The target is a DinI family protein from Pasteurellaceae, or possibly one domain of it.

Target sequence: MMQQSIDLALLKPQSIKEPQFLKAIAIVEEKLKQEYPNAIVRVRQSPSMSGLSVFGFGKNGRKEIEFFLENLFNDSYLFDEY

Starting nanobody, numbered sequentially along the chain: EVQLVESGGGLVQAGGFLRLSCELRGSTRGGYVDAWFRQAPGKEREFVAGMDTNGNTIEFVKGRFTISRDNAKSTVYLQMSSLKPEDTAIYFCARGPGFFSLIVGRRVDYWGRGTQVTVSS

Folding the sequences together gives this model.
């Protein structure tokens, strides 16, 4: 049985302040952990480039996770200020 | 196929404003996001703002840059205000399948050639 993992690296845009960005990525991490409770999930700030790494989900797992993330970004106020 | 042609770049003083235009020639079936990216010297290209086919937007430069669309002219705009020297970059128009794909996955279906914006202090 292979351990499932999701690693999402996000480059902080120059125009967003770090505290705001960290709140946004914490929300993304929380949502991924809720959807995939058996996976090791890490969403982190990257200094150079964004990227998604997925292991242990089988043939269509990456595509399904990308679809989940597309919906999350489309429905989310992730980058709104409150 | 879709061709993207940017215009409106130039030299402007800090505190000034510019309106960038992107004319989109051709059609795409289904949903898409039209977006602006920028690349400053020595930096990676980054998402600035995008709008999907329903008019939902994500704008990273809150309060200063606004994306809009005129469907009759097949044109997407970036209204830039309160410009700062750190906004100096080449600005690119783009179209892709969704916000996550554009922001994180770096999947872009079409790129424009870019227009230079230079903000002097």
């Amino acid at each position: 049985m292979m351990q499932q993992s999701i690693d999402l690296a996000l480059l902080k845009p120059q125009s967003i302040k770090e505290p705001q960005f960290l709140k946004a990525i914490a929300i993304v991490e929380e949502k991924l952990k809720q959807e995939y409770p058996n996976a090791i999930v890490r969403v982190r700030q990257s200094p150079s480039m964004s990227g998604l790494s997925v292991f242990g989900f089988g043939k269509n797992g990456r595509k399904e996770i990308e679809f989940f993330l597309e919906n999350l970004f489309n429905d989310s106020y992730l980058f709104d200020e409150y | 196929e879709v061709q993207l042609v940017e215009s409106g770049g130039g030299l402007v003083q800090a505190g000034g404003f510019l309106r960038l235009s992107c004319e989109l020639r051709g059609s795409t079936r289904g949903g898409y996001v039209d977006a602006w990216f920028r690349q400053a010297p020595g930096k990676e290209r980054e998402f600035v703002a995008g709008m999907d086919t329903n008019g939902n937007t994500i704008e990273f430069v809150k309060g200063r840059f606004t994306i809009s669309r005129d469907n009759a002219k097949s044109t997407v705009y970036l209204q830039m205000s309160s410009l700062k020297p750190e906004d100096t970059a080449i600005y690119f128009c783009a179209r892709g399948p969704g916000f996550f794909s554009l922001i994180v996955g770096r999947r872009v279906d079409y790129w424009g050639r870019g227009t230079q914006v230079t903000v002097s202090s």

Every structure and binding effect described here is computed, and none has been measured.

## Round 1: Gly98

The first change is glycine 98 to threonine, in the nanobody's CDR3, where the glycine only grazes the target's Glu70. Predicted affinity falls, and the starting sequence remains the working design. The variant has no reliably modelled pose. Glycine permits backbone angles that a branched residue resists, and the loop may depend on that freedom.

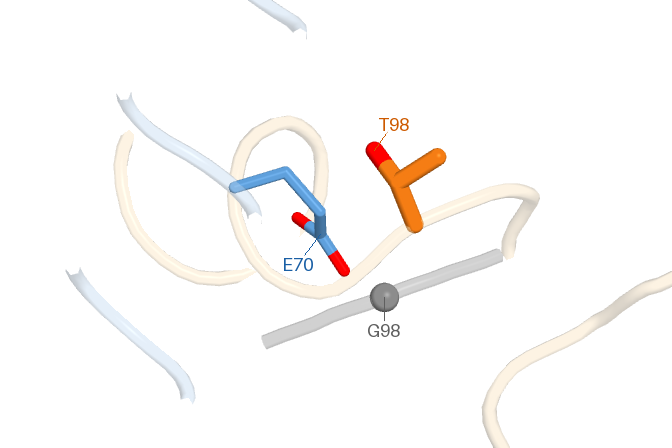
Glycine 98 to threonine near the target's Glu70, with the old side chain in gray, the new one in orange and target residues in blue. Here and below, any dashes link polar atoms that lie close in one sampled model; the description keeps to bonds found in a majority of the models.

## Round 2: Phe99

The next CDR3 residue lies lightly against the target's Glu70, Phe73 and Asn74. Changing it, phenylalanine 99 to arginine, gives a poorer predicted binder, which is set aside. Its placement on the target is uncertain. Arginine could in principle pair with Glu70, but the flat, nonpolar ring may matter more here than a complementary charge.

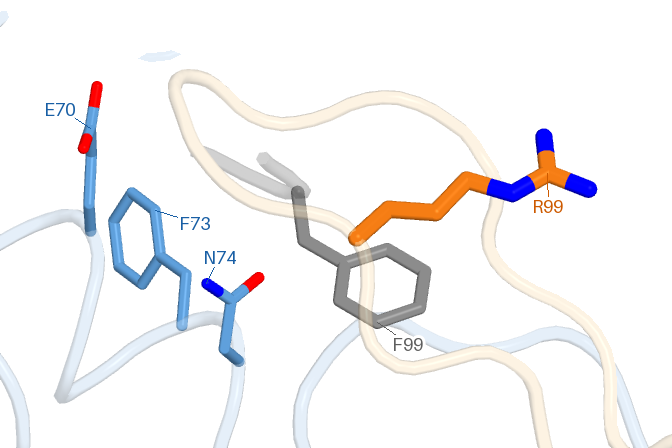
Phenylalanine 99 to arginine, with the target's Glu70, Phe73 and Asn74.

## Round 3: Gly98

Glycine 98 to lysine puts a long, positive side chain where the nanobody just brushes the target's Glu70. The variant underperforms in silico and is dropped. No dependable complex emerges. As with threonine, the likely cost is adding a side chain at all, and the nearby acid does not appear to compensate.

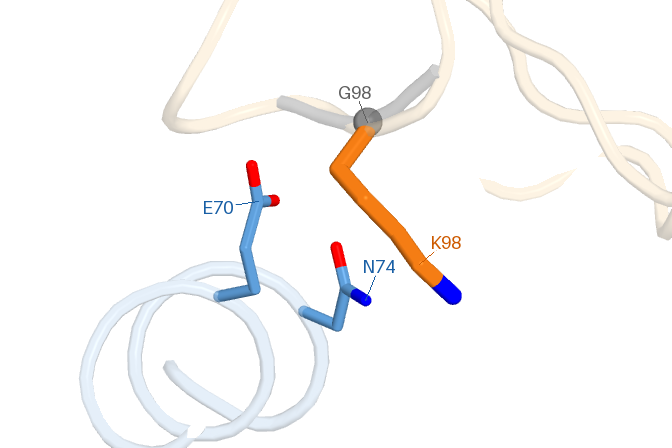
Glycine 98 to lysine, laid onto the earlier design's pose, with the target's Glu70 and Asn74.

## Round 4: Gly98

Glycine 98 to aspartate brings the opposite charge to the same marginal contact with the target's Glu70. Predicted binding is reduced, with no settled pose, and the glycine stays. Repulsion could contribute, but neutral, positive and negative replacements have all fared worse, so limited space or loop geometry is the more economical explanation.

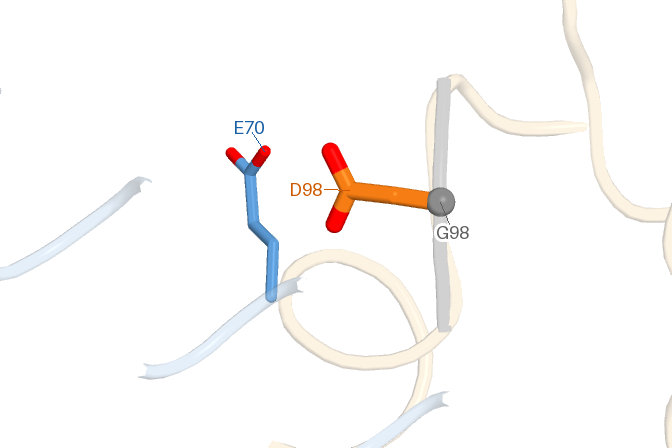
Glycine 98 to aspartate beside the target's Glu70.

## Round 5: Phe100

In CDR3, Phe100 nestles among the target's Leu8, Leu69, Glu70 and Phe73, while its backbone hydrogen-bonds to Glu70. With phenylalanine 100 to tryptophan, the nanobody is less likely to bind, by the model, and the change is discarded. The variant cannot be placed with confidence. Tryptophan is still aromatic, but its double ring may be too large for this mostly hydrophobic pocket.

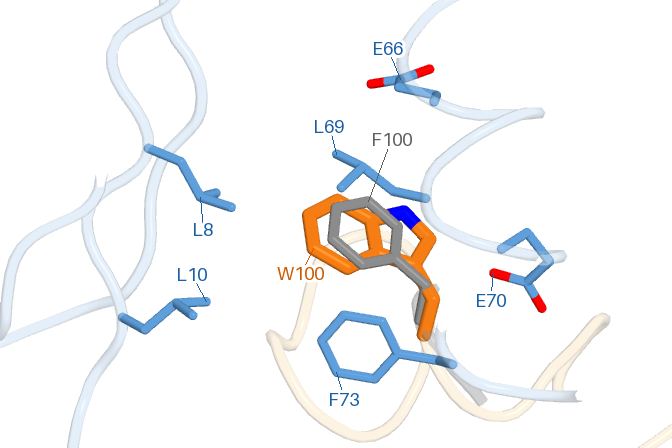
Phenylalanine 100 to tryptophan among the target's Leu8, Leu10, Glu66, Leu69, Glu70 and Phe73.

## Round 6: Ile103

Isoleucine 103 to aspartate alters a CDR3 residue that rests on the target's Phe73. Predicted affinity drops, so the working design is unchanged. The new contacts are unresolved, but a carboxylate is plausibly a poor partner for that ring, since it must shed water without gaining a countercharge.

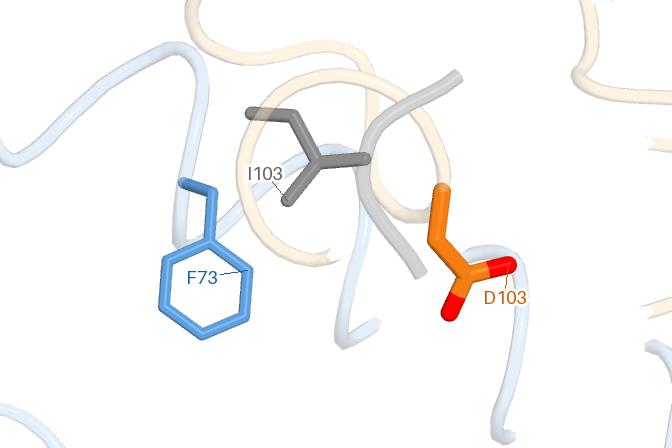
Isoleucine 103 to aspartate next to the target's Phe73.

## Round 7: Val104 and Arg106

Two CDR3 changes arrive together, valine 104 to threonine and arginine 106 to aspartate. The valine contacts the target's Leu10, Ser50 and Phe73, and the arginine skims its Met49. The pair outperforms the starting sequence in silico and is carried into the working design.

Thr104 retains only the Ser50 contact. Asp106 forms a salt bridge with the target's Arg62, although it also lies close to the like-charged Glu66. The bridge may outweigh the lost packing, but neither change is tested alone, so neither can be given the credit.

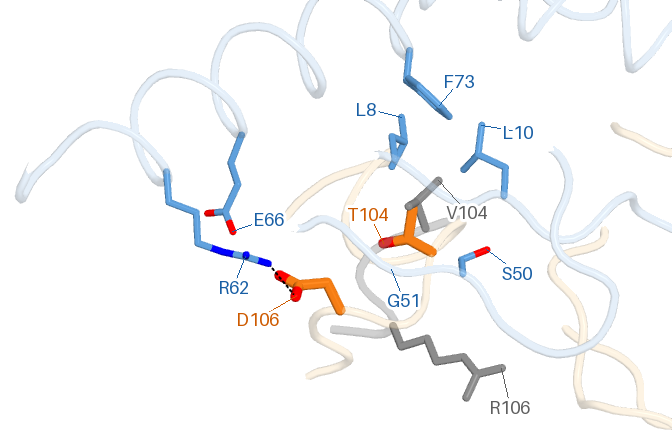
Valine 104 to threonine and arginine 106 to aspartate, with the target's Leu8, Leu10, Ser50, Gly51, Arg62, Glu66 and Phe73.

## Round 8: Ile58

In CDR2, Ile58 sits against the target's Ser76. Isoleucine 58 to leucine, which keeps the volume but moves the branch point, yields a poorer predicted binder and is not retained. The leucine makes only glancing contact with the target's Phe73, Ser76 and Phe79. Isoleucine's shape seems to fit this surface more closely.

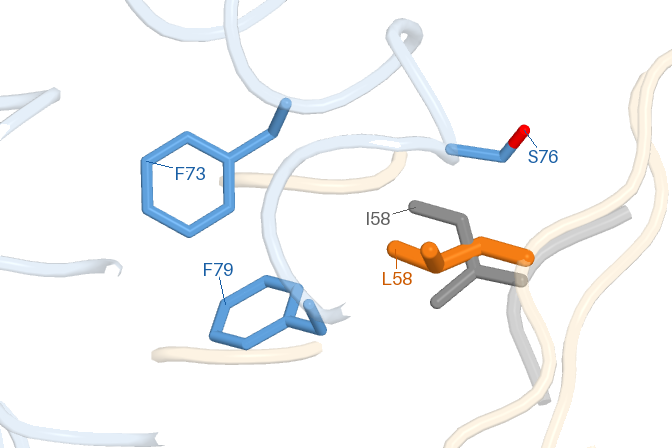
Isoleucine 58 to leucine, with the target's Phe73, Ser76 and Phe79.

## Round 9: Ser101

Serine 101 to glutamate replaces a CDR3 residue that hydrogen-bonds to the target's Glu70 through both its backbone and its hydroxyl. Predicted affinity falls sharply, and the serine is kept. The model finds no convincing arrangement for the variant. The change probably costs twice, removing a hydrogen-bond donor and setting one negative charge against another.

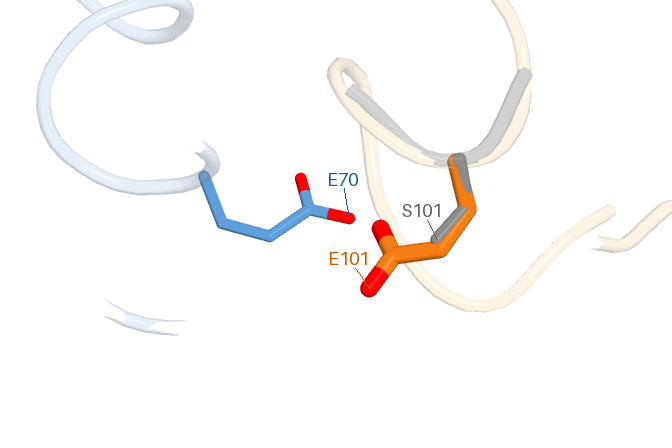
Serine 101 to glutamate, laid onto the earlier design's pose, beside the target's Glu70.

## Round 10: Ile58 and Phe100

This round combines isoleucine 58 to glutamate with phenylalanine 100 to valine. In the working design, the isoleucine meets the target's Ser76, while the phenylalanine contacts its Leu8, Leu52, Leu69, Glu70 and Phe73 and keeps the backbone bond to Glu70. The variant is far less likely to bind, by the model, and both changes are dropped. Its pose is undetermined. Valine may underfill the pocket and glutamate may disrupt a snug, uncharged contact, but the two effects cannot be separated.

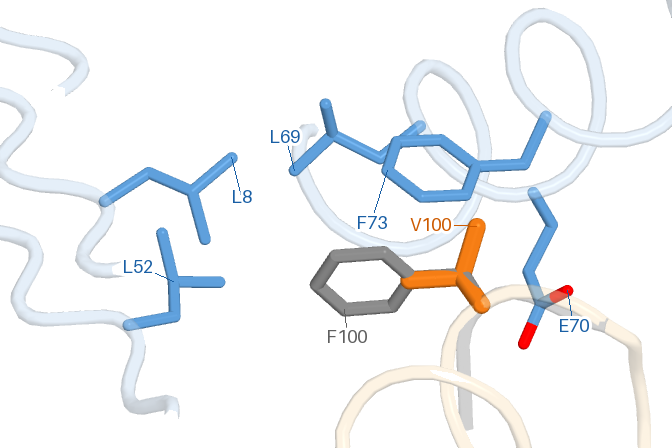
Phenylalanine 100 to valine, laid onto the earlier design's pose, with the target's Leu8, Leu52, Leu69, Glu70 and Phe73.

## Round 11: Phe100

Phenylalanine 100 to asparagine exchanges the ring held by the target's Leu8, Leu52, Leu69, Glu70 and Phe73 for a small amide. Predicted binding is greatly reduced, and the ring stays. No trustworthy pose is obtained. Asparagine would probably leave a cavity and bury polar atoms among leucines that cannot hydrogen-bond to it through their side chains.

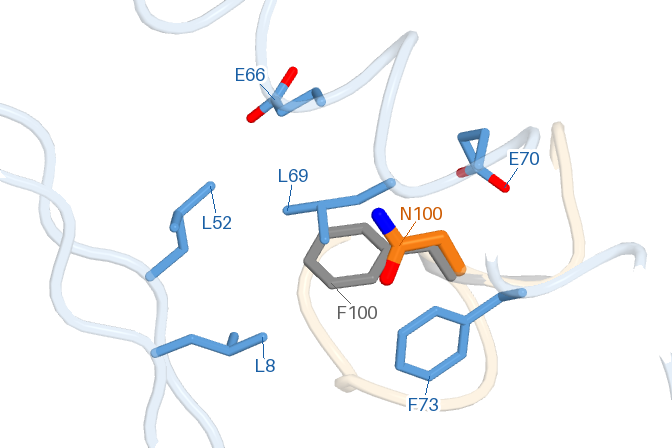
Phenylalanine 100 to asparagine, laid onto the earlier design's pose, with the target's Leu8, Leu52, Glu66, Leu69, Glu70 and Phe73.

## Round 12: Phe99

The nanobody's Phe99 now leans on the target's Asn74 and makes a backbone hydrogen bond to its Glu70. Phenylalanine 99 to isoleucine produces a much poorer predicted binder, without a well-defined complex, and is set aside. Read alongside the arginine variant, this suggests that hydrophobicity is not enough and that the ring's shape matters.

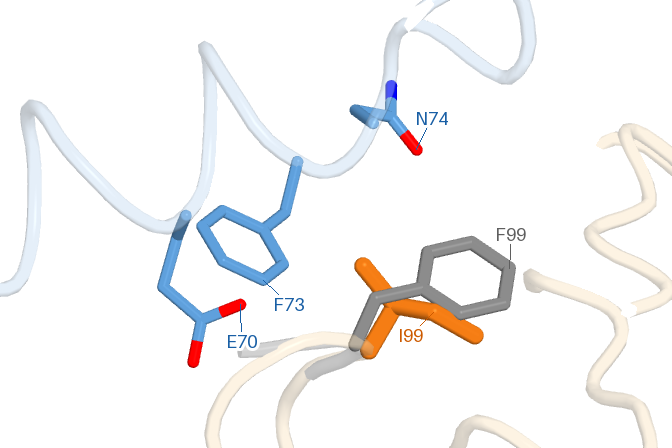
Phenylalanine 99 to isoleucine, laid onto the earlier design's pose, with the target's Glu70, Phe73 and Asn74.

## Round 13: Asp52

Aspartate 52 to asparagine neutralizes a CDR2 residue that has no consistent contact with the target. Predicted affinity rises, and the change joins the working design.

Asn52 hydrogen-bonds to the target's Asn74. An amide can donate as well as accept, and losing a negative charge may also help near the target's acidic residues. The gain comes despite losses in the nanobody's framework: Phe60 gives up a backbone bond to the target's Ser15, Val61 its contact with that serine, and Glu86 a backbone bond to the target's Gln14.

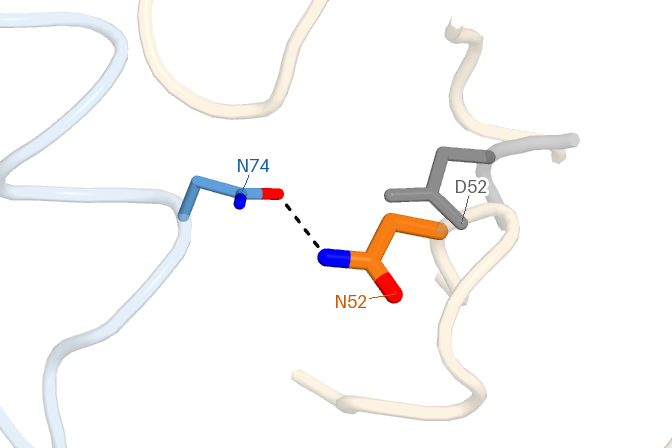
Aspartate 52 to asparagine beside the target's Asn74.

## Round 14: Asn52

Asparagine 52 to tyrosine puts a bulky ring in place of the amide bonded to the target's Asn74. The variant underperforms by a wide margin in silico, so asparagine remains. Its binding geometry is unclear. Tyrosine can also hydrogen-bond, but its hydroxyl lies much farther from the backbone, and the site probably suits a compact, neutral partner.

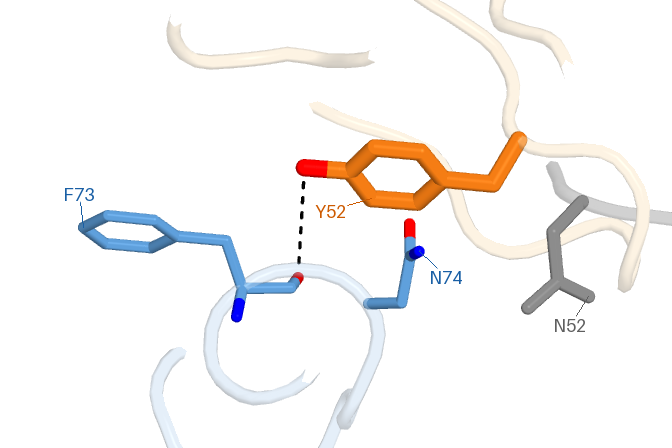
Asparagine 52 to tyrosine, with the target's Phe73 and Asn74.

## Round 15: Phe100 and Asp106

Phenylalanine 100 to leucine is paired with aspartate 106 to alanine. The phenylalanine occupies its pocket among the target's Leu8, Leu69, Glu70 and Phe73. The aspartate still lies near the target's Glu66, but no longer shows the bridge to its Arg62. Predicted affinity falls steeply, and neither change is kept. The model cannot seat the variant reliably. Alanine should relieve charge repulsion, which makes the lost ring the likelier cause, although this round alone cannot establish that.

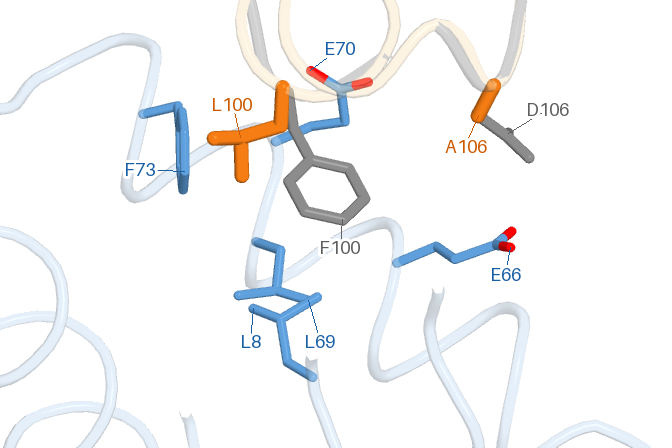
Phenylalanine 100 to leucine and aspartate 106 to alanine, laid onto the earlier design's pose, with the target's Leu8, Glu66, Leu69, Glu70 and Phe73.

## Round 16: Asp106

Aspartate 106 to phenylalanine replaces the nanobody's acid near the target's Glu66 with a nonpolar ring. The result is a far better predicted binder, which becomes the working design. Phe106 lies across the target's Ser50, Gly51 and Leu52. The change probably both removes repulsion and adds close packing, since glycine leaves the backbone open to a flat ring and leucine offers a hydrophobic neighbour.

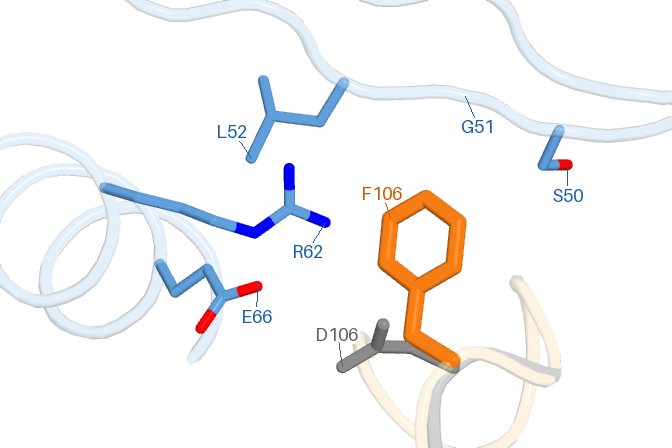
Aspartate 106 to phenylalanine, with the target's Ser50, Gly51, Leu52, Arg62 and Glu66.

## Round 17: Phe100

Phenylalanine 100 to leucine is now made alone, at the residue that contacts the target's Leu8, Leu69, Glu70 and Phe73 and bonds to Glu70 through its backbone. Predicted binding is strongly reduced, and the change is discarded. Again the pose is uncertain. Leucine is damaging by itself here, which supports the reading of round 15. With larger, smaller and polar replacements all faring worse, the pocket appears closely matched to a phenyl ring.

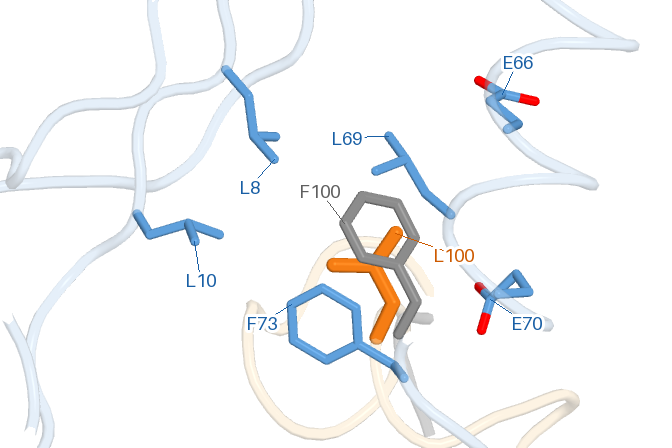
Phenylalanine 100 to leucine among the target's Leu8, Leu10, Glu66, Leu69, Glu70 and Phe73.

## Round 18: Phe99

Phenylalanine 99 to methionine offers a flexible chain where the ring meets the target's Phe73 and Asn74 and the backbone bonds to its Glu70. The variant is much less likely to bind, by the model, and is not adopted.

Met99 keeps all those contacts. Elsewhere, the nanobody's Asn56 loses a hydrogen bond to the backbone of the target's Asn74, while its Phe60 regains the backbone bond to the target's Ser15. These shifts do not readily explain so large a loss. A rigid ring may brace the interface in a way that methionine, isoleucine and arginine cannot.

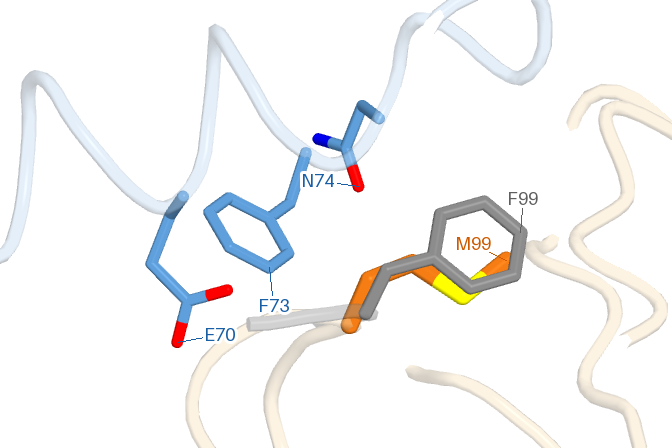
Phenylalanine 99 to methionine, with the target's Glu70, Phe73 and Asn74.

## Round 19: Phe106

Phenylalanine 106 to tyrosine adds a hydroxyl to the ring lying on the target's Ser50, Gly51 and Leu52. Predicted affinity drops markedly, and phenylalanine is retained. Tyr106 instead contacts and hydrogen-bonds to the target's Glu66, and the nanobody's Asn56 loses its bond to the backbone of the target's Asn74. The hydroxyl seems to draw the ring away from its seat, trading good packing for a less valuable polar contact.

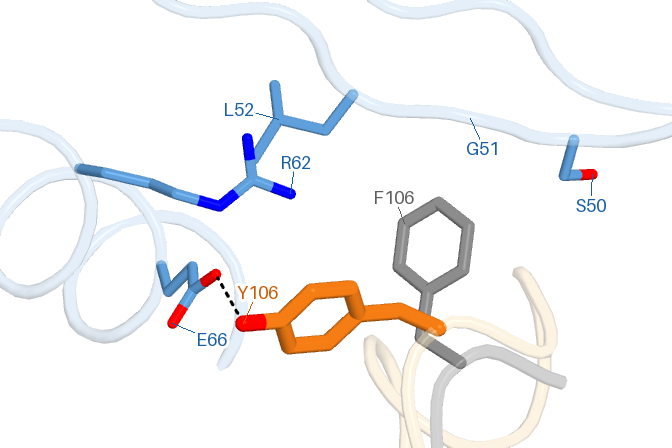
Phenylalanine 106 to tyrosine, with the target's Ser50, Gly51, Leu52, Arg62 and Glu66.

## The final design and the target's preferences

The best design is that of round 16, which differs from the start by Asn52, Thr104 and Phe106. It is a far better predicted binder than the starting nanobody, and its interface is modelled with confidence.

Final sequence: EVQLVESGGGLVQAGGFLRLSCELRGSTRGGYVDAWFRQAPGKEREFVAGMNTNGNTIEFVKGRFTISRDNAKSTVYLQMSSLKPEDTAIYFCARGPGFFSLITGFRVDYWGRGTQVTVSS

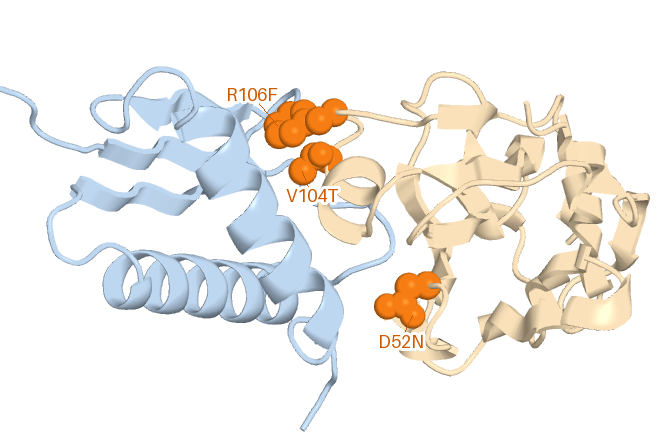
The whole final complex, with the target in pale blue, the nanobody in pale orange and the side chains that differ from the start as orange spheres.

The predictions favor an interface carried by phenyl rings in CDR3. Phe100 fills the pocket formed by the target's Leu8, Leu69, Glu70 and Phe73, Phe99 lies against its Phe73 and Asn74, and Phe106 covers its Ser50, Gly51 and Leu52. Around these, they favor glycine at nanobody position 98 and isoleucine at 58 and 103. Thr104 is compatible, though its own contribution is unknown.

The favored polar partners are small and neutral. The nanobody's Ser101 and the backbone of its residues 99 to 101 engage the target's Glu70, while its Asn52 and Asn56 engage the target's Asn74. In the framework, Lys43 and Glu46 meet the target's Gln14, Phe60 rests on its Pro13, Ile16 and Phe79, and Lys62 pairs with its Asp80, although none of these positions is varied.

The predictions argue against placing acids beside the target's Glu66, Glu70 or Phe73, adding bulk at nanobody positions 52 or 98, and replacing any of the CDR3 phenyl rings, even with a close chemical relative.